A protein surface made of helices and loops, with charged side chains lying beside hydrophobic ones, poses a chemical problem: a binder must cover the nonpolar parts while making up for the water it strips from polar groups. The surface here belonged to the RNA 2',3'-cyclic phosphodiesterase of Brachyspira, and the binder was a nanobody of 112 residues. All structures and binding effects described here were computed, and none was measured.

Target sequence: MRAFLALNIDENIKNKYHNLLLKKIDDNIAEVKFVNKNKMHITLVFFENINESDIEKIKSSLEKTSNVIKPFNILFEKLSYFTNKFNDINVLFVKANCKELDEYVKHLRDNINIKYDKKDFKSHLTLARVKKVHDNDKLKEIVNNISFEKSSFLANSITLYESDFVNYREIFTLTF

Starting nanobody: EVQLVESGGGLVQAGGSLRLSCVASGITLSDRFVAWYRQPPGNERDWVATILGSTPFYADSVKGRFTVSRDNAKNTLYLQMNSLEPEDTATYYCWDFATDIWGQGTLVTVSS

Here is the predicted structure of the unmutated complex.
């Protein structure tokens, strides 16, 4: 199955940022698909294909660490974007920062002993995926000019989700 | 072979201080996920403190009194224990996440 580990986000944070870009991007600038509020999260590790034995290994690894860490203080710094290989914006997100989370994810990935997507971990809260960009420079201008209010919260839970590209199904959650 | 060896335990009066050491062999402690636990007499093993790369975490019962640190040159993890209380009496263990190896422990006794 396709799956990912997610850092769960407080409802107050989701409420604050979910609407930040709604109705701010004309279709003639870009065609976007906004993430539903109930699907907002920070992805820690992505697994292209895992089985039930792998799920138990992931759970065991998280359980070993969950009792010996404290909640991560996540700072949301600014609105930003990723680009594809053609330099077109393809993801709109809130940049997140927590050195402790970065270190935790590194150790978790190094010791999980399951194949995972090895892209560098960049802590972020996805707001929208861009289907098509018609005017990349105007989209950048919109993102850079939107008033952004920084915030923080204490993250204390991680969920493994099965993903079928449309829906997320919770497999398990650990609280710390 | 990976080994963790704790030392520095002993008898101390309430309000006193001790520094525990955990010397590693077979691994290099720099940037590792390592922790201190303690087992009070007749009780289960409790988490005390962690160092995750460069970041420390503490159980609420020891925060502000205990400090975890690492000396990479000596391949040694330290636990500085200040303002000791009788409730801190326990055998103290170090633990490495990646190898799941425990030390044999060092006994700390805090008298009233």

Residues are numbered sequentially along each chain, without an antibody numbering scheme. In the starting model, the nanobody's three binding loops (CDR1, CDR2 and CDR3) and part of its framework met the target's Lys64 to Lys70 region and a helical stretch from Lys99 to Asn111. Each variant carried one mutation in the nanobody and was compared with the best design so far.

The first variant, with leucine in place of Asp100 in CDR3, was predicted to bind much worse. The aspartate had formed a salt bridge with the target's Lys64. Leucine could lie against that lysine but could not pair with its charge, which probably explained the loss.

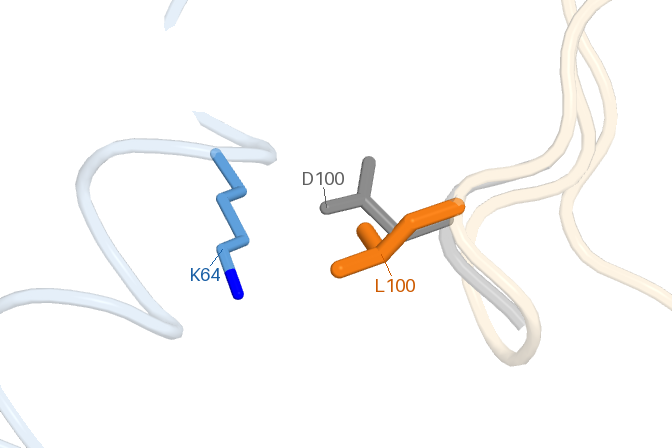
Leucine (orange) in place of Asp100 (gray), with the target's Lys64 (blue). Here and below, any dashes link polar atoms that lie close in one sampled model; the text follows the consensus of the predictions, so the two can differ.

Lysine in place of Thr55, in CDR2, was predicted to bind worse. Threonine had rested on the target's Glu100 and hydrogen-bonded to Glu103. Lysine kept only the Glu100 contact, and the nanobody's Ser54 lost its hydrogen bond to the target's Lys99. Despite the nearby acids, no salt bridge formed, so the new charge may have been partly buried for no return.

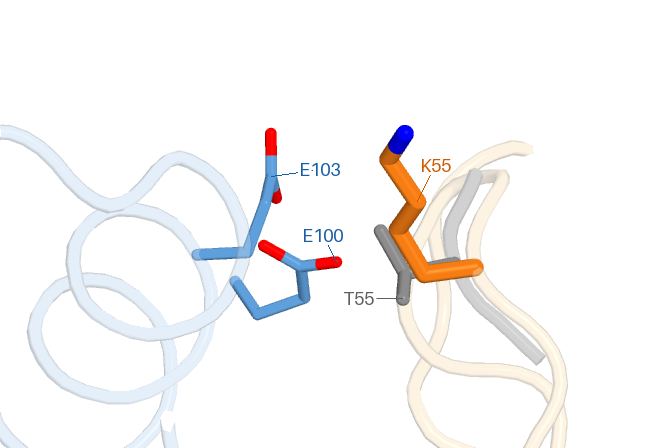
Lysine in place of Thr55, with the target's Glu100 and Glu103.

Predicted binding was also worse with glycine in place of Asp31, in CDR1. The backbone hydrogen bond from this position to the target's His107 disappeared, as did the contact between the nanobody's Phe97 and the target's Asn111. Glycine has the same backbone groups, so its flexibility may have let the loop drift.

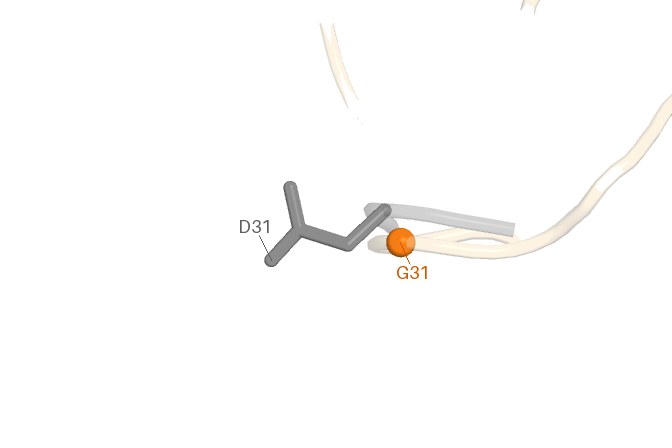
Glycine in place of Asp31, with no target residue near enough to be drawn.

With serine in place of Leu52, in CDR2, predicted binding was about the same. Leucine had packed against the target's Glu103, Tyr104 and His107, which serine only grazed. The nanobody's Phe33 gained a contact with the target's Ile69, while its Phe57 lost one with Glu100. The full bulk of leucine was apparently dispensable.

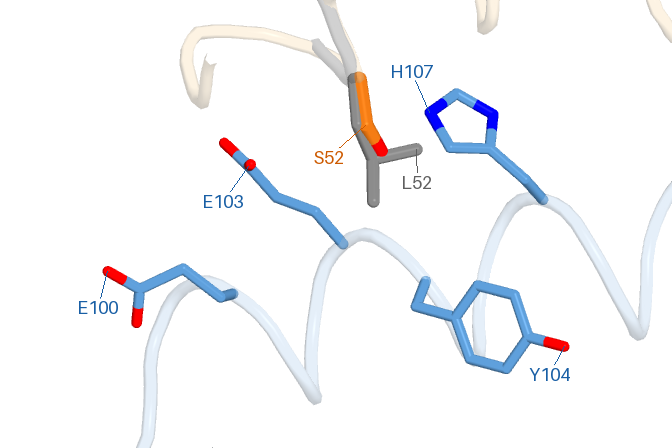
Serine in place of Leu52, with the target's Glu100, Glu103, Tyr104 and His107.

A variant with valine in place of Phe33, in CDR1, was predicted to bind much worse. The ring had bridged both parts of the site, touching the target's Thr65 and Val68 on one side and Tyr104 and His107 on the other. With valine, the complex could not be modelled reliably. Although hydrophobic, it was probably too short to span that space.

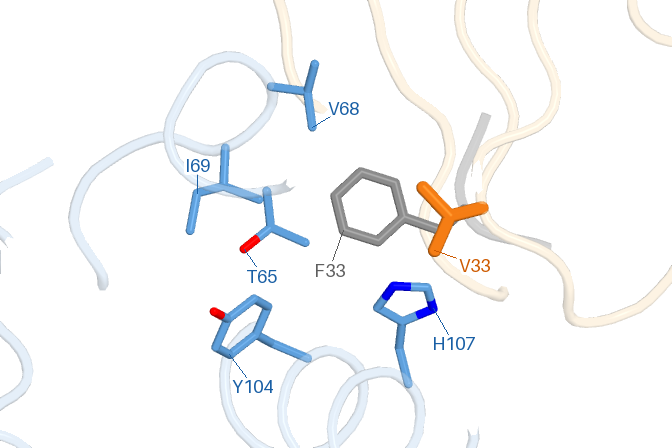
Valine in place of Phe33, with the target's Thr65, Val68, Ile69, Tyr104 and His107.

Serine in place of Phe33 was likewise predicted to bind much worse, again without a dependable binding arrangement. Small and polar, serine offered neither the reach nor the nonpolar surface of the ring.

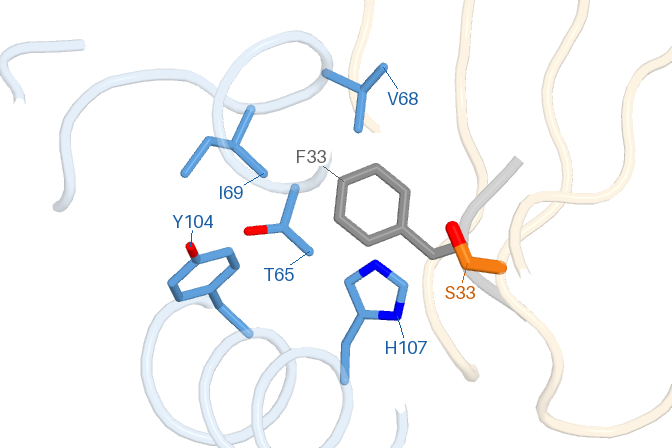
Serine in place of Phe33, with the target's Thr65, Val68, Ile69, Tyr104 and His107.

Glycine in place of Leu52 gave much worse predicted binding, and the nanobody's placement became uncertain. Since serine had been tolerated with little contact, lost packing against the target's Glu103, Tyr104 and His107 was an incomplete explanation. Removing the side chain altogether may have loosened CDR2.

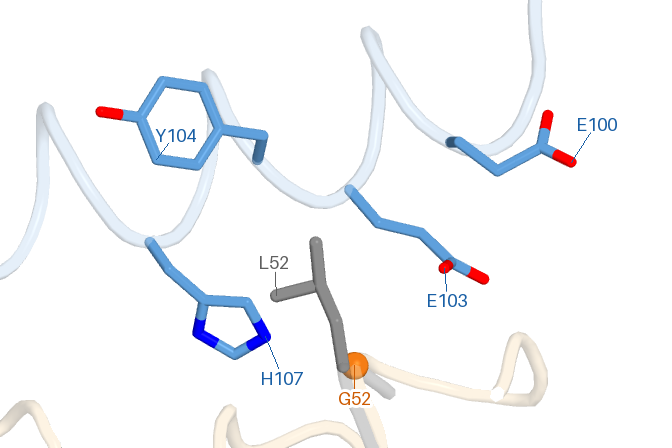
Glycine in place of Leu52, with the target's Glu100, Glu103, Tyr104 and His107.

With aspartate in place of Phe57, in CDR2, the nanobody was predicted to bind much worse. The ring had lain against the target's Ile69, Lys70 and Glu100, and the variant yielded no trustworthy model of the complex. A short, charged group would cover isoleucine poorly and might repel the glutamate, even with a lysine nearby.

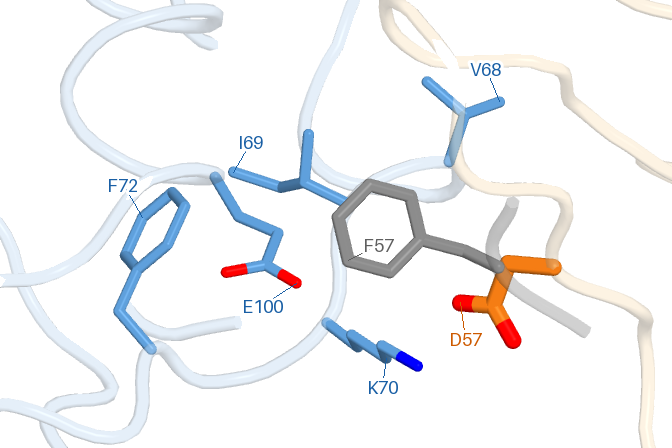
Aspartate in place of Phe57, with the target's Val68, Ile69, Lys70, Phe72 and Glu100.

Isoleucine in place of Thr55 was predicted to bind better and became the best design so far. It packed against the target's Lys99, Glu100 and Glu103, although threonine's hydrogen bond to Glu103 was lost, along with those from the nanobody's Ser54 side chain to Lys99 and Glu103. Charged residues have hydrocarbon stems, and covering these with a compact, uncharged side chain may have been worth more than hydrogen bonds that compete with water.

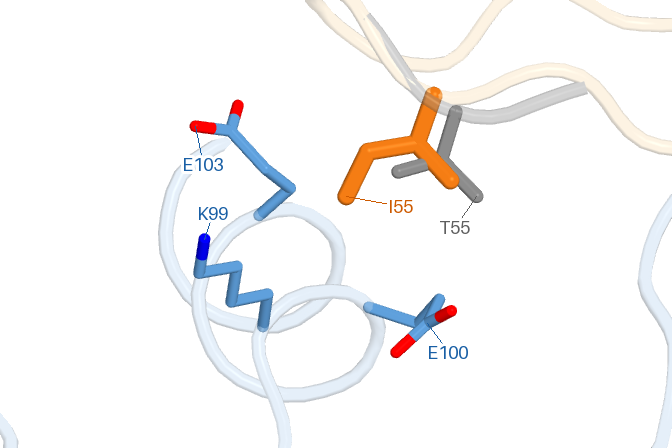
Isoleucine in place of Thr55, with the target's Lys99, Glu100 and Glu103.

On that background, leucine in place of Pro56 was predicted to bind better and was carried forward. Neither residue made lasting contact with the target, but the nanobody's Trp47 gained a contact with the target's Asn67. Releasing proline's backbone constraint may have allowed CDR2 and the adjacent framework to settle differently.

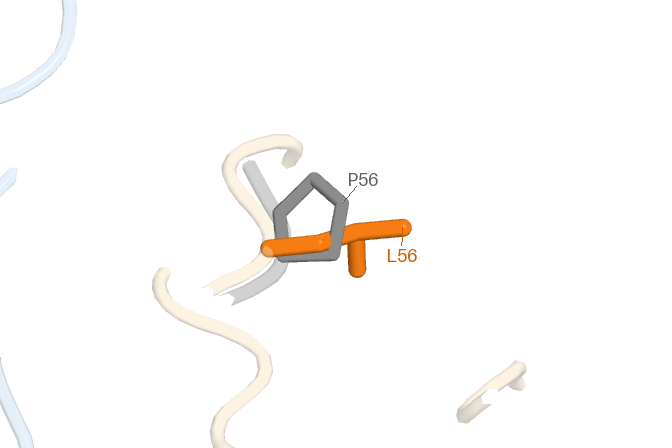
Leucine in place of Pro56, with no target residue near enough to be drawn.

Methionine in place of Val34, in CDR1, gave better predicted binding and joined Ile55 and Leu56 in the best design so far. The position had no stable contact with the target before or after, so the contacts did not explain the gain. A change in the nanobody's internal packing was one possibility.

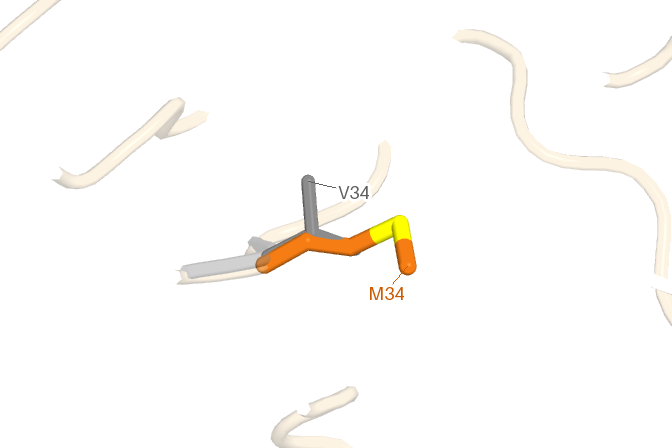
Methionine in place of Val34, with no target residue near enough to be drawn.

Serine in place of Ala98, in CDR3, left predicted binding essentially unchanged, and alanine stayed. Both residues only brushed the target's Asn111, and the added hydroxyl found no hydrogen-bonding partner on the target.

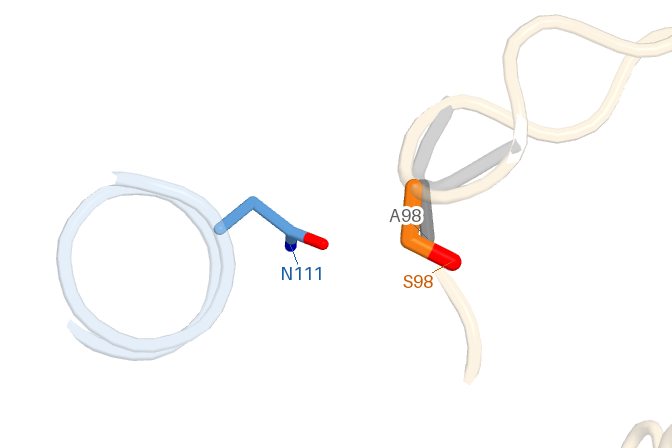
Serine in place of Ala98, with the target's Asn111.

The variant with isoleucine in place of Leu52 was predicted to bind about as well, and leucine was retained. Both isomers packed against the target's Glu103, Tyr104 and His107, suggesting that this spot was indifferent to where the side chain branched.

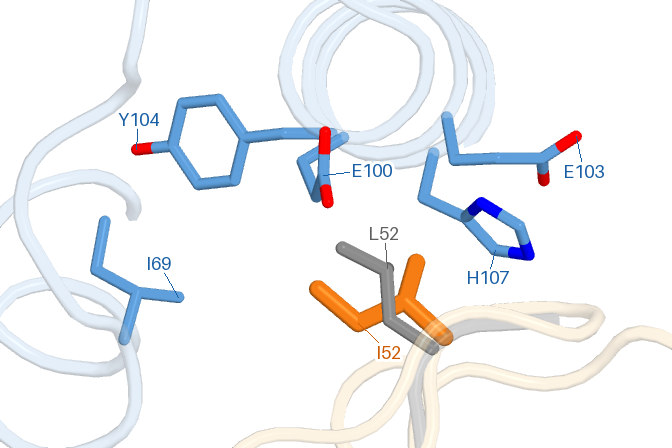
Isoleucine in place of Leu52, with the target's Ile69, Glu100, Glu103, Tyr104 and His107.

Leucine in place of Asp100, now tried on the improved nanobody, was predicted to bind worse. Here aspartate both packed against the target's Lys64 and formed a salt bridge with it. Leucine kept only the packing, and the nanobody's Trp95 lost its contact with the same lysine. The charge pair thus appeared to matter on both backgrounds.

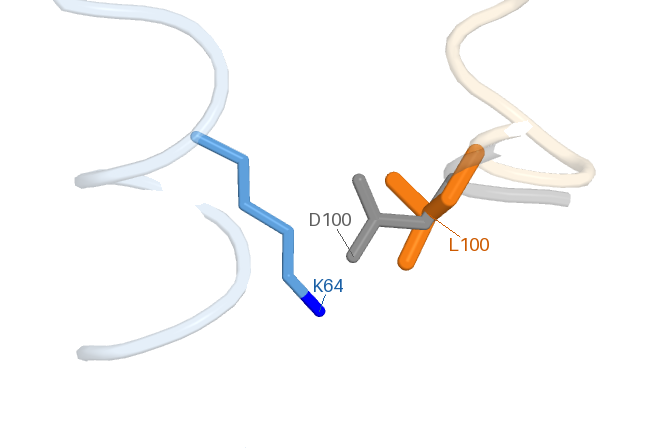
Leucine in place of Asp100 on the later background, with the target's Lys64.

Predicted binding was much worse with histidine in place of Phe97, in CDR3. Phenylalanine had contacted the target's Lys64, Thr65 and Asn111, whereas histidine no longer reached Lys64. The nanobody's Asp100 also stopped packing against that lysine, and its Tyr58 lost a backbone hydrogen bond to the target's Lys70. The smaller, more polar ring may have seated the whole interface less firmly.

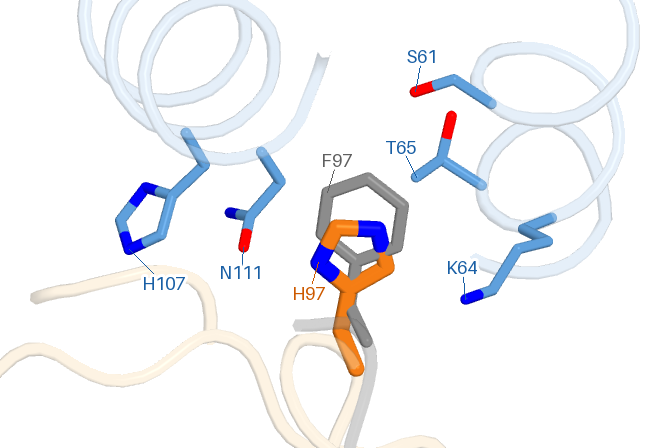
Histidine in place of Phe97, with the target's Ser61, Lys64, Thr65, His107 and Asn111.

Leucine in place of Phe33 was predicted to bind much worse. It touched only the target's His107, leaving Thr65, Val68 and Tyr104. The nanobody's Phe97 traded its Asn111 contact for His107, and the backbone hydrogen bonds from its Asp31 and Tyr58 were lost. Together with valine and serine, this suggested that the position needed the size and flat shape of a ring, beyond hydrophobicity alone.

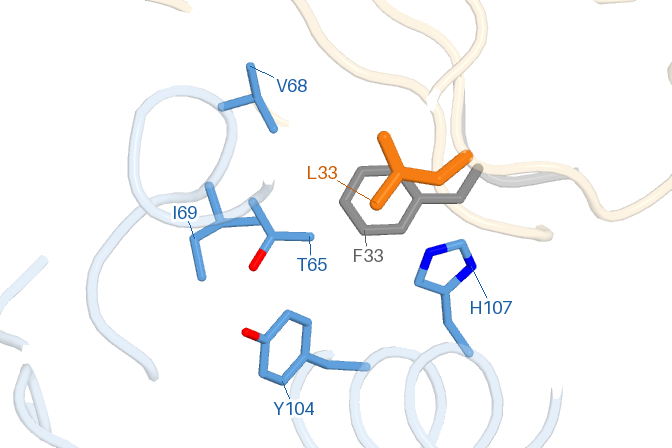
Leucine in place of Phe33, with the target's Thr65, Val68, Ile69, Tyr104 and His107.

Asparagine in place of Asp31 made no appreciable difference to predicted binding and was not adopted. Unlike glycine, it preserved the backbone hydrogen bond to the target's His107. Backbone geometry therefore seemed more important here than negative charge.

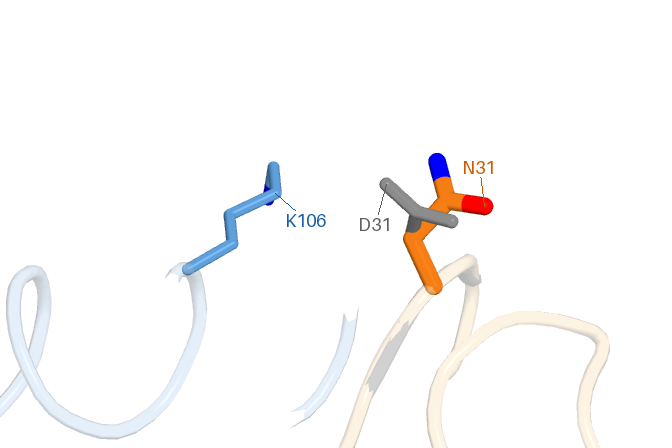
Asparagine in place of Asp31, with the target's Lys106.

With tyrosine in place of Phe57, predicted binding was about the same, and phenylalanine remained. Either ring lay against the target's Ile69, Lys70 and Glu100. Set beside the aspartate variant, this pointed to the aromatic surface as the useful feature, with the hydroxyl merely tolerated.

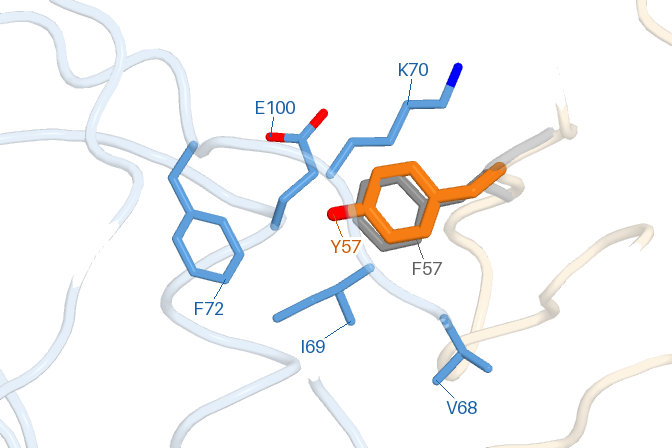
Tyrosine in place of Phe57, with the target's Val68, Ile69, Lys70, Phe72 and Glu100.

The best design overall combined methionine in place of Val34, isoleucine in place of Thr55 and leucine in place of Pro56. It was predicted to bind much better than the starting nanobody, and its interface was modelled with confidence.

Final nanobody: EVQLVESGGGLVQAGGSLRLSCVASGITLSDRFMAWYRQPPGNERDWVATILGSILFYADSVKGRFTVSRDNAKNTLYLQMNSLEPEDTATYYCWDFATDIWGQGTLVTVSS

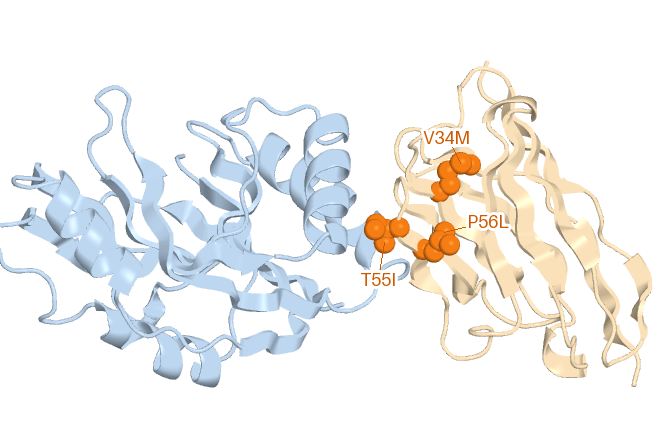
The final complex, with the target in pale blue, the nanobody in pale orange and the mutated side chains as orange spheres.

For this target, the predictions favored an interface carried by aromatic rings: the nanobody's Phe33 between the target's Val68 and Tyr104, Phe97 against Lys64 and Thr65, and phenylalanine or tyrosine at position 57 against Ile69 and Lys70. They also favored an acid at nanobody position 100 to pair with the target's Lys64, and a branched hydrophobic residue at 55 against Glu100 and Glu103. Leu56 and Met34 apparently helped indirectly. The nanobody's Tyr37, Trp47, Thr50 and Asp60 also engaged the target's Asn67 to Lys70 loop, but were never varied.

Nanobody position 52 accepted leucine, isoleucine or serine, and position 31 accepted aspartate or asparagine. The predictions argued against glycine at either position, smaller side chains at 33, histidine at 97 and leucine at 100, and against lysine at 55 or aspartate at 57, even though opposite charges lay close by on the target.